Designing a minibinder for a Thermoprotei nucleotidyltransferase domain

The target was a polymerase beta nucleotidyltransferase domain-containing protein from Thermoprotei, and the starting design was a 77-residue minibinder. Every structure and binding change described here was computed, not measured.

Target sequence: MASARWCPLSEVETFRRLVKERLGSRVLVLTLFGSRAEGRSTAASDVDVAVLPAGGGVEERLALACDVAELASRAFGVPEDRVDIVFLDDESLPIELLFKAVAKGVLIYCRDAELYRDLRLRVTSEYLDFRVFKEKLGLTQAYLRALRRDLVGEGRGAAKGH

Starting design: MEVSPGEIILQAGLSYSKPGLRIYREMKDALAPLGKERADARDLLALFMEKAAAYFSEAERQERRRRIEAWIERAEQ

In silico complex, binder last:
């Protein structure tokens, strides 16, 4: 009994147990991410959950999302509408969110540890590539802003470049 | 034609959003006593509009209605 260290870890272990018991056949990977995974949550914080489903179409995913929201609500003591769920195979997810969910997230469940390891490595690699691209684009944009300021501030167009 | 609540939610453009999940569950709960997983598309549209009132402004409800109606009309062609 760790009264001096009462913390959200007991809630996370409860969530792990519930997910394994109730959702194990329907999920390949499930992580907790966001403020609760990063240790900066309050009782008012949302619960952010990412899911890689084992299969199924839209109807099965909707049902799964509802069940995840119910279990997270039970484990963390929050209303279900404070549970945010994303699917890791959603092609519209920004790579930054995928990285937060997979690489910075707390693992709740995985069917195959090697699958999760490989997923994490791939997402991290793609995120690092994105970071390099974003930095290079930012330098170009800063250059273009400076160029426009110089040309417009002087009231003339640029001479021919070399 | 007969469709599922999930198809209505998808065609409304709500997918896995919080209001989408809430309305989905409420529609499933309404069908459960009847022993149904599917029903007529226009009956489910009416049910969707009833449940959506708790989550959306009138303007957004009508936009969602229009999306679903357009899909139904294409499917009936």
């Amino acid at each position: 009994m760790a009264s001096a260290r009462w913390c959200p870890l007991s809630e996370v272990e409860t969530f792990r147990r519930l997910v394994k018991e109730r959702l194990g056949s329907r999920v390949l990977v499930l992580t907790l991410f966001g403020s609760r995974a990063e240790g900066r949550s309050t009782a008012a914080s949302d619960v952010d959950v990412a899911v890689l489903p084992a299969g199924g179409g839209v109807e099965e995913r909707l049902a799964l999302a509802c069940d995840v929201a119910e279990l997270a609500s039970r484990a963390f003591g929050v209303p279900e509408d404070r549970v945010d769920i994303v699917f890791l195979d959603d092609e519209s997810l920004p790579i930054e969110l995928l990285f937060k969910a997979v690489a910075k997230g707390v693992l709740i469940y995985c069917r195959d540890a090697e699958l999760y390891r490989d997923l994490r490595l791939r997402v991290t690699s793609e995120y690092l590539d994105f970071r390099v691209f974003k930095e290079k684009l930012g330098l170009t944009q800063a250059y273009l802003r400076a160029l426009r300021r110089d040309l417009v501030g002087e009231g003339r167009g640029a001479a021919k470049g070399h | 034609m007969e469709v599922s609540p999930g198809e209505i939610i998808l065609q409304a453009g709500l997918s896995y959003s919080k209001p989408g999940l809430r309305i989905y569950r409420e529609m499933k709960d309404a069908l459960a006593p009847l022993g149904k997983e599917r029903a007529d598309a226009r009956d489910l549209l009416a049910l969707f509009m009833e449940k959506a009132a708790a989550y959306f402004s009138e303007a957004e409800r009508q936009e969602r209605r229009r999306r679903i109606e357009a899909w139904i009309e294409r499917a009936e062609q």

The binder sat against a target helix bearing Val58, Glu59, Leu62 and Cys66. Near the binder's N-terminus, Ser4 and the backbone of Gly6 hydrogen-bonded to target Glu59, while Ile9 and Leu10 in its first helix met target Leu62 and Val58. Tyr16, in the following loop, reached target Arg61, Leu62 and Phe87. The binder's second helix laid Leu21 and Tyr24 against the target helix, and its Lys18 and Arg25 formed salt bridges with target Asp84 and Glu80, respectively. Each design below made substitutions in the best binder design so far.

1. The first design combined E7D and Y24E. Binder Glu7 had grazed target Glu59, while Tyr24 had hydrogen-bonded to that glutamate and rested against it, Leu62 and Cys66. Compared with the start, the pair was computed to be strongly negative for binding. No reliable bound arrangement emerged. Replacing an aromatic ring with an acid beside target Glu59 plausibly cost packing and added repulsion, though E7D may have contributed.

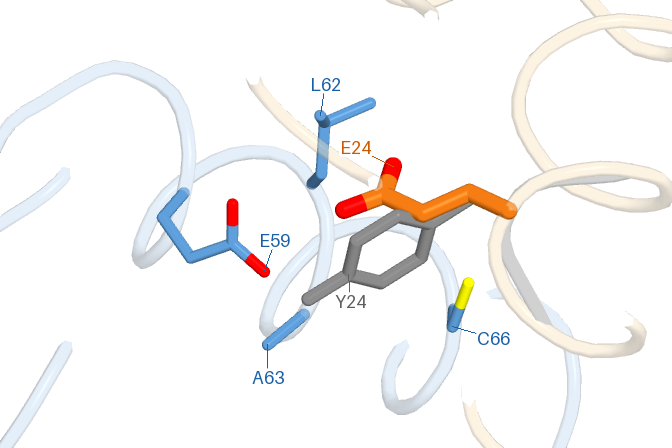
Y24E laid onto the earlier design's pose, with the old side chain gray, the new one orange, and target Glu59, Leu62, Ala63 and Cys66 blue. In every panel, a dashed line is a polar contact in that particular model; only those that persist from model to model count as bonds in the text.

2. Y24F and K28R changed binder Tyr24, which lay on target Glu59, Leu62 and Cys66, and binder Lys28, which brushed Glu59. Predicted affinity increased, and this became the best design so far. Phe24 gave up the hydrogen bond but kept the ring's packing and added target Ala63, which Arg28 only skimmed. A plain ring may suit this largely nonpolar patch better, although the substitutions were not tested separately.

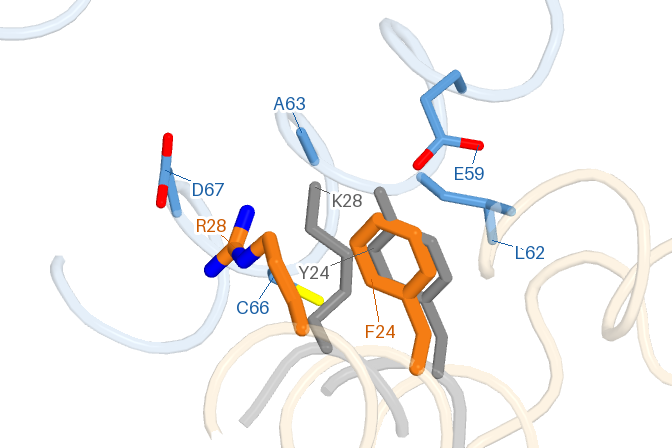
Y24F and K28R beside target Glu59, Leu62, Ala63, Cys66 and Asp67.

3. P5N and G6K altered the start of the binder's first helix, where Pro5 lightly touched target Glu59 and the Gly6 backbone hydrogen-bonded to it. Binding was predicted to be greatly reduced. The binder could no longer be placed with confidence. A long lysine may not fit where the backbone approaches the target so closely, and losing proline could also have mattered.

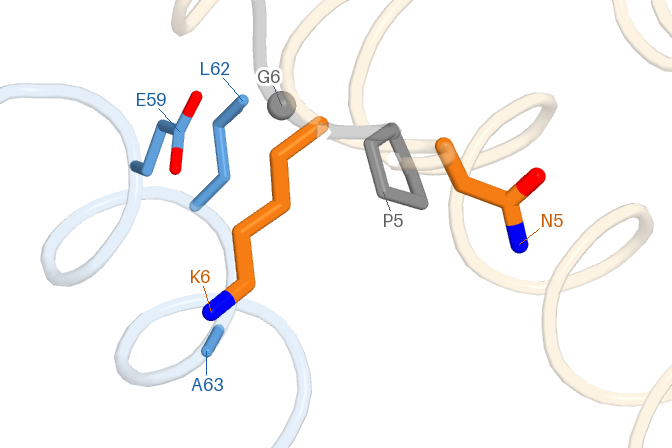
G6K and P5N with target Glu59, Leu62 and Ala63.

4. S15I came with K18D. Binder Ser15 had grazed target Leu62, while Lys18 had bridged to target Asp84, leaned on Asp81 and hydrogen-bonded to its backbone. The modelled grip loosened. Ile15 met target Val58, binder Tyr16 traded target Leu62 for Asp90, and binder Arg22 gained a hydrogen bond to the Asp81 backbone. However, Asp18 put a negative charge near target Asp84, and that repulsion may have outweighed any gains.

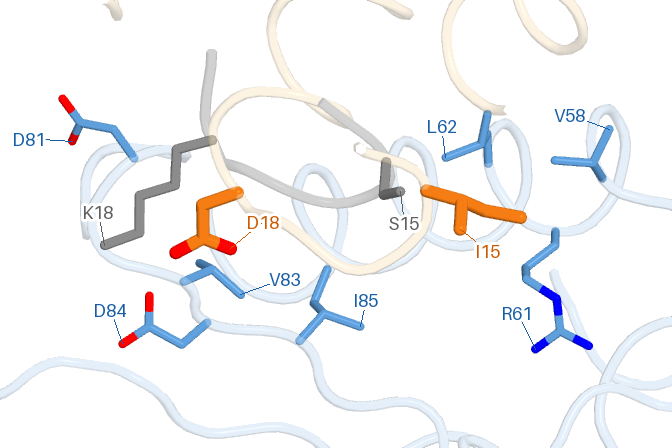
K18D and S15I with target residues including Val58, Leu62, Asp81 and Asp84.

5. R22Y and E37S replaced binder Arg22, salt-bridged to target Asp81, and binder Glu37, a loop residue with no lasting target contact. The computed effect on binding was positive, and both substitutions were carried forward. Tyr22 lay against target Asp81 and hydrogen-bonded to the backbones of Glu80 and Asp81, while binder Arg25 lost its contact with target Cys66. Ser37 stayed off the interface, making the new ring the likelier, though unproven, cause.

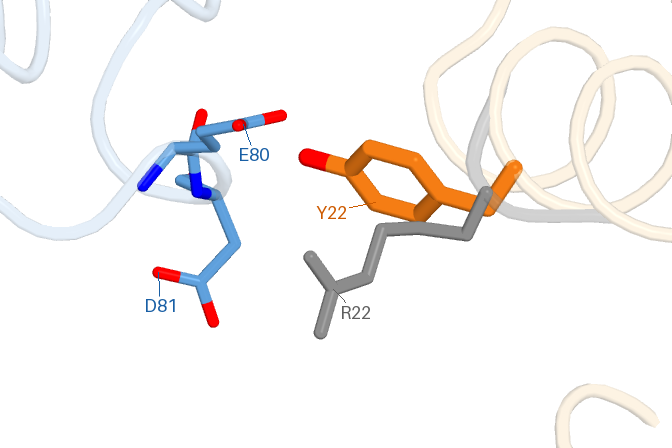
R22Y beside target Glu80 and Asp81.

6. Y22I and K36I changed binder Tyr22, which engaged target Glu80 and Asp81, and binder Lys36, which had no steady partner on the target. Predicted affinity decreased relative to the best design so far. Ile22 only brushed Asp81 and Ile36 made no lasting contact, although binder Lys18 gained a salt bridge to target Asp46. The shorter, branched isoleucine probably could not cover the surface that the ring had.

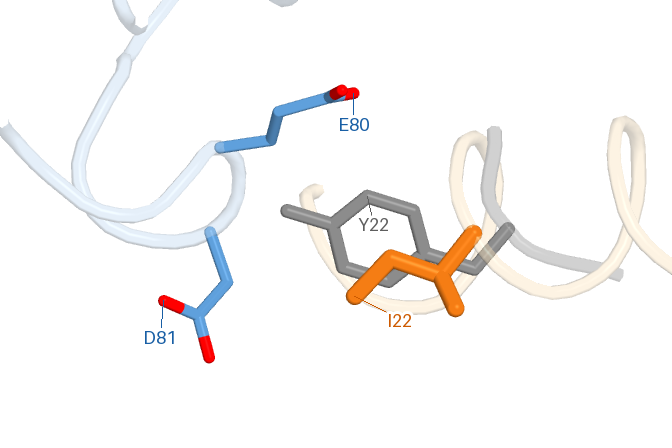
Y22I with target Glu80 and Asp81.

7. K18G removed the binder side chain that had formed a salt bridge with target Asp84, at a position also hydrogen-bonded to the Asp81 backbone. Predicted binding was essentially unchanged, and the substitution was not kept. Gly18 had no stable contact, but binder Ser17 gained a hydrogen bond to the backbone of target Ile85, and binder Arg25 regained target Cys66. Either these compensated or the lysine had contributed little overall.

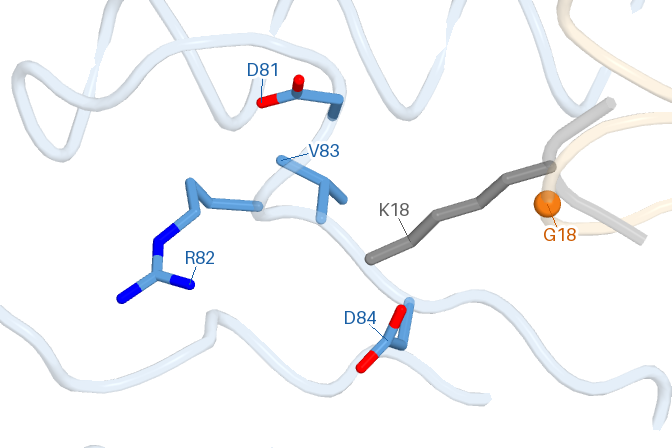
K18G near target Asp81, Arg82, Val83 and Asp84.

8. G6N replaced only the binder glycine whose backbone hydrogen-bonded to target Glu59. The predicted grip loosened sharply, and no dependable placement was found. Glycine has just a hydrogen where other residues carry a side chain, so even a modest asparagine may have crowded this close approach. The same explanation would fit the earlier lysine.

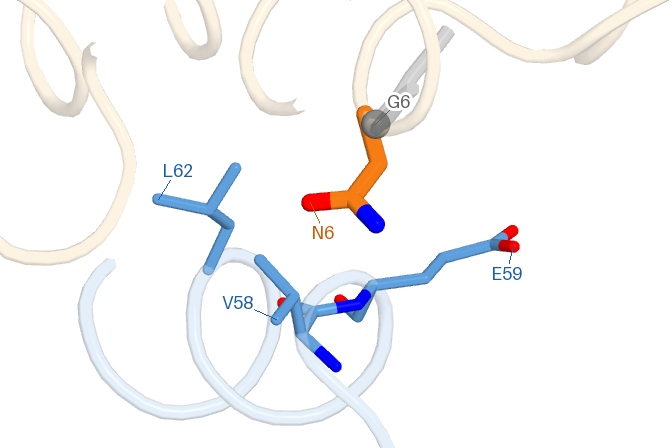
G6N beside target Val58, Glu59 and Leu62.

9. P5F and K18Q changed binder Pro5, in slight contact with target Glu59, and binder Lys18, which engaged target Asp81 and Asp84. The pair was computed to be strongly negative for binding. Phe5 pressed against Glu59 and Gln18 against Asp81, without lysine's polar bonds. Binder Leu21 lost target Leu62, while binder Arg25 gained target Cys66. Since removing the lysine had been tolerated, suspicion fell more on Phe5, though this design did not isolate it.

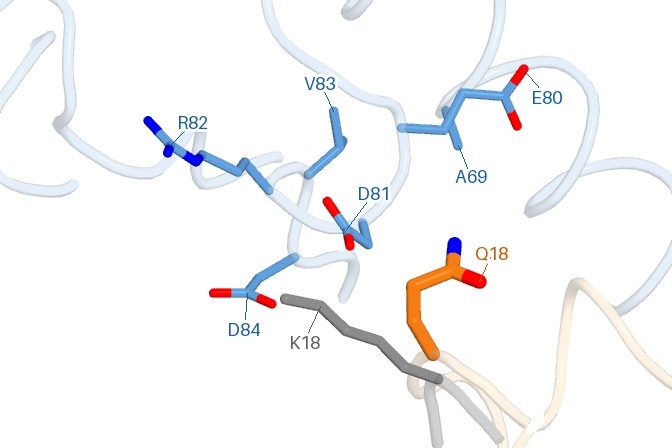
K18Q with target residues including Glu80, Asp81 and Asp84.

10. F24K was paired with R25N. Binder Phe24 had rested on target Glu59, Leu62 and Ala63, and Arg25 had formed a salt bridge with target Glu80. Predicted affinity fell far below that of the best design so far, and the binder's position became uncertain. Putting a charge on a mostly nonpolar patch while removing the neighboring salt bridge could have undermined the second helix's hold.

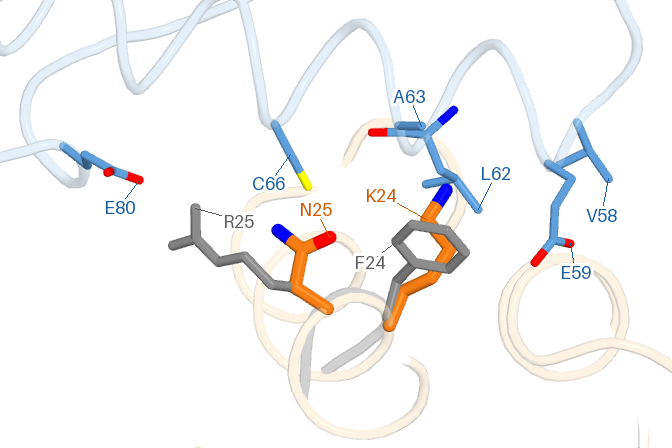
F24K and R25N laid onto the earlier design's pose, with target residues including Glu59, Leu62, Ala63 and Glu80.

11. G6N and E7D changed binder Gly6, with its backbone bond to target Glu59, and binder Glu7, which skimmed target Val58 and Glu59. Binding was expected to be much reduced. There was no trustworthy complex from which to read contacts. G6N alone had done the same, so it was probably sufficient here, and shortening the adjacent acid offered no rescue.

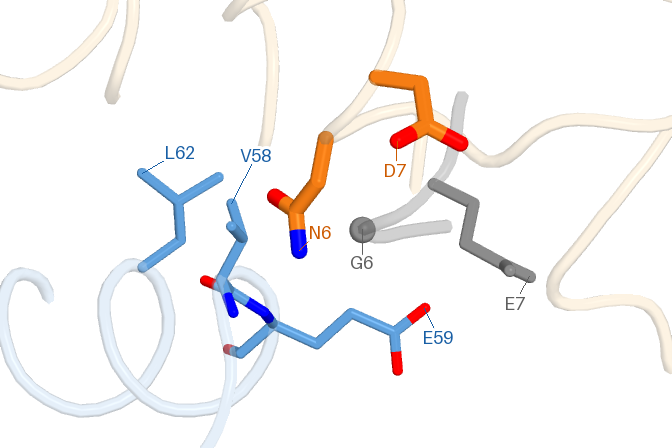
G6N and E7D near target Val58, Glu59 and Leu62.

12. L21R put arginine where binder Leu21 had nestled against target Leu62 and Ala65. The modelled grip neither tightened nor loosened appreciably, so leucine stayed. Arg21 kept Ala65, lost Leu62 and hydrogen-bonded to the backbone of target Val83. Arginine has a hydrocarbon stem and a polar tip, which may have let it exchange some packing for a bond of similar value.

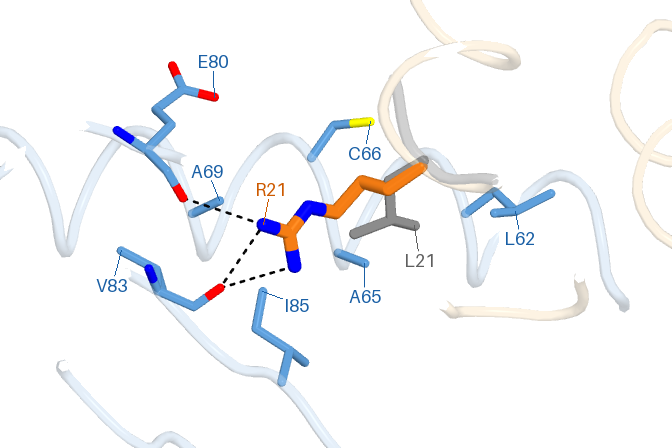
L21R with target residues including Leu62, Ala65 and Val83.

13. F24L exchanged the binder ring lying on target Glu59, Leu62 and Ala63 for leucine. Against the best design so far, the computed effect on binding was strongly negative. No convincing bound structure remained. Because leucine is also hydrophobic, this suggested that the patch needed the size or flat face shared by phenylalanine and tyrosine.

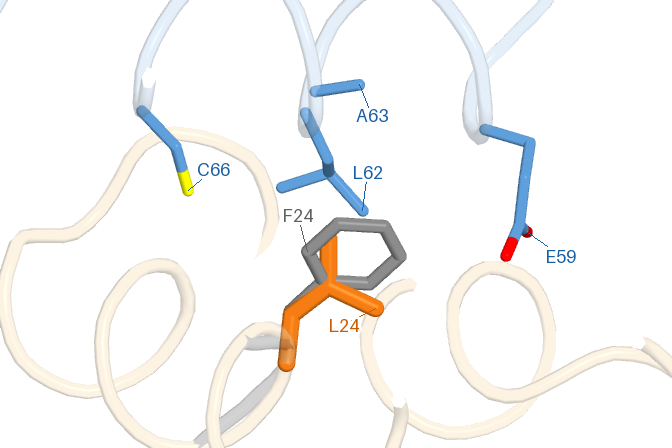
F24L laid onto the earlier design's pose, with target Glu59, Leu62, Ala63 and Cys66.

14. F24D placed aspartate at the same binder position, where phenylalanine had covered target Glu59, Leu62 and Ala63. Predicted affinity decreased steeply, leaving the binding arrangement unresolved. A short acid would be expected to leave the nonpolar surface uncovered and repel target Glu59, in keeping with the earlier design that carried glutamate here.

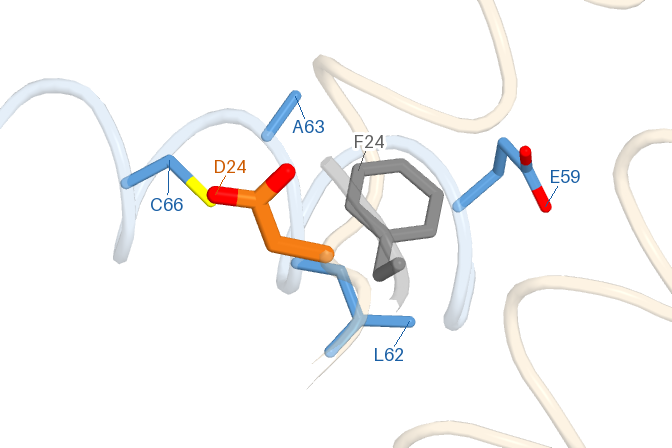
F24D laid onto the earlier design's pose, beside target Glu59, Leu62, Ala63 and Cys66.

15. S15M lengthened a binder loop residue that had only grazed target Leu62. Predicted binding improved, making this the best design so far. Met15 spread across target Val58, Arg61 and Leu62. Binder Tyr16 gave up Arg61 and Leu62 and gained target Asp90, while binder Arg25 regained target Cys66. The flexible, nonpolar methionine probably filled space that serine could not reach. Isoleucine had reached only Val58, and its effect had been entangled with K18D.

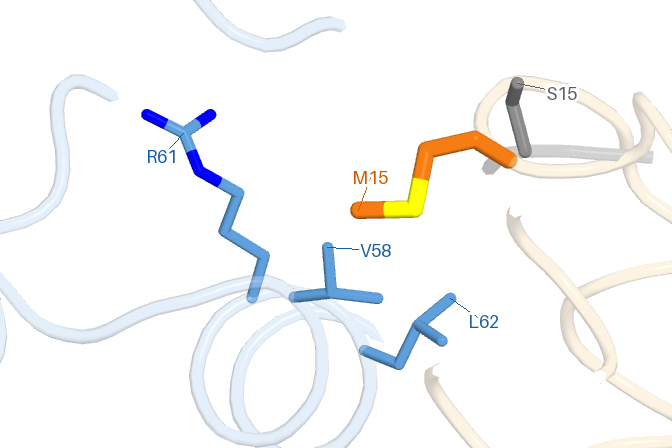
S15M beside target Val58, Arg61 and Leu62.

16. Y16F removed the hydroxyl from binder Tyr16, which now lay against target Phe87 and Asp90. The predicted grip loosened greatly, and the binder had no reliable position on the target. The contacts did not explain this, since the tyrosine had shown no hydrogen bond to the target.

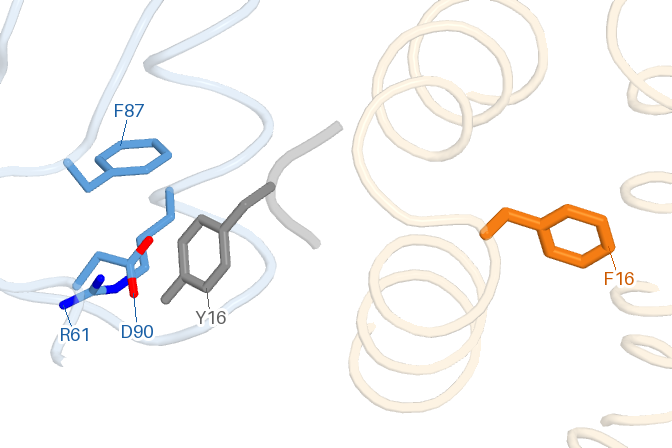
Y16F laid onto the earlier design's pose, with target Arg61, Phe87 and Asp90.

17. L10V shortened the side chain in the binder's first helix that rested on target Val58. The computed effect on binding was about flat, and leucine was retained. Val10 still met Val58, suggesting that a smaller hydrophobic residue was enough to maintain this contact.

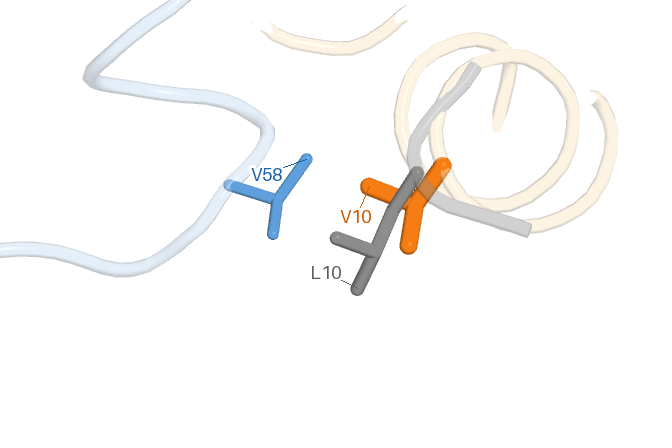
L10V next to target Val58.

18. P5I and Y22I replaced binder Pro5, which brushed target Glu59, and binder Tyr22, which leaned on target Asp81. Predicted affinity decreased relative to the best design so far. Ile5 touched Glu59 just as lightly, while Ile22 had no lasting target contact. As in the earlier design containing Y22I, the missing ring was a plausible cause, but neither design tested it alone.

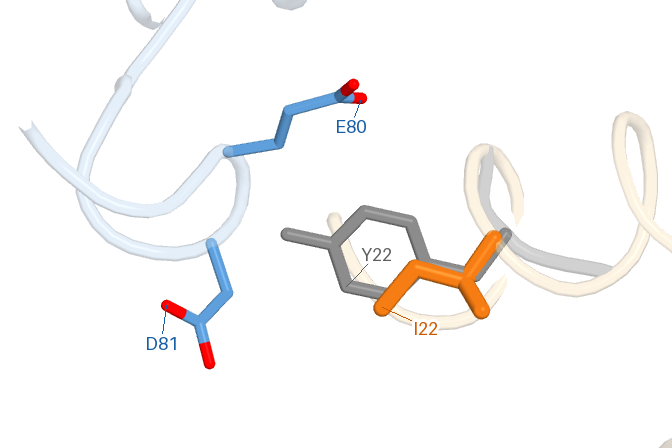
Y22I near target Glu80 and Asp81.

19. Y22F took the hydroxyl off the binder ring resting against target Asp81. Binding was predicted to be about unchanged, so tyrosine stayed. Phe22 kept the Asp81 contact, which suggested that the ring mattered more here than its ability to form hydrogen bonds.

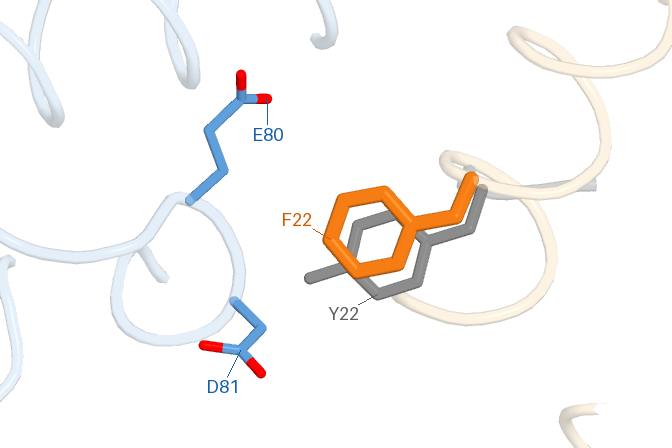
Y22F with target Glu80 and Asp81.

The best design overall was design 15, carrying S15M, R22Y, Y24F, K28R and E37S. It was predicted to bind far better than the starting design, and its interface was modelled with confidence.

Final design: MEVSPGEIILQAGLMYSKPGLYIFREMRDALAPLGKSRADARDLLALFMEKAAAYFSEAERQERRRRIEAWIERAEQ

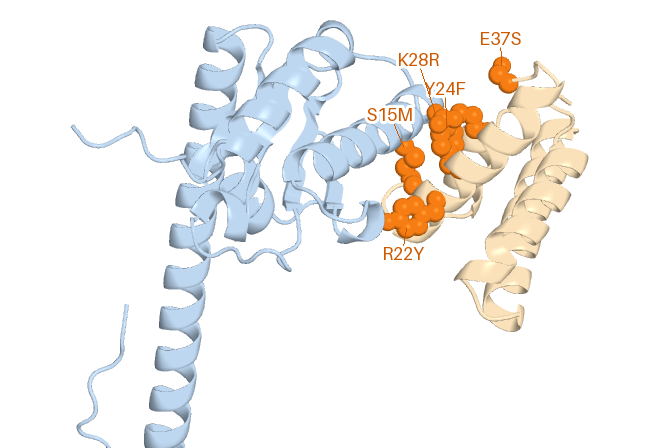
The whole final complex, with the target pale blue, the binder pale orange and the side chains that differ from the start shown as orange spheres.

The predictions favor a binder that covers the target helix from Val58 to Cys66 with well-fitted nonpolar side chains. Binder position 24 calls for an aromatic ring, with phenylalanine in the best design. Leucine and charged residues are best avoided there. Methionine at binder position 15 extends the coverage over target Val58, Arg61 and Leu62, supported by binder Ile9, Leu10 and Leu21. There is some latitude in that support, with valine tolerated at 10 and arginine at 21.

The predictions also favor keeping binder Gly6, whose backbone joins Ser4 in bonding to target Glu59, and binder Tyr16, hydroxyl included, against target Phe87 and Asp90. Binder Pro5 is the safer choice too, although its replacements were only tried alongside other substitutions.

Along the target's acidic stretch of Glu80, Asp81 and Asp84, the favored binder has tyrosine or phenylalanine at position 22 rather than isoleucine. It retains the salt bridge from its Arg25 to target Glu80, whose separate value was not tested. Binder position 18 can do without its positive charge, but an acid there, close to target Asp84, is probably best avoided.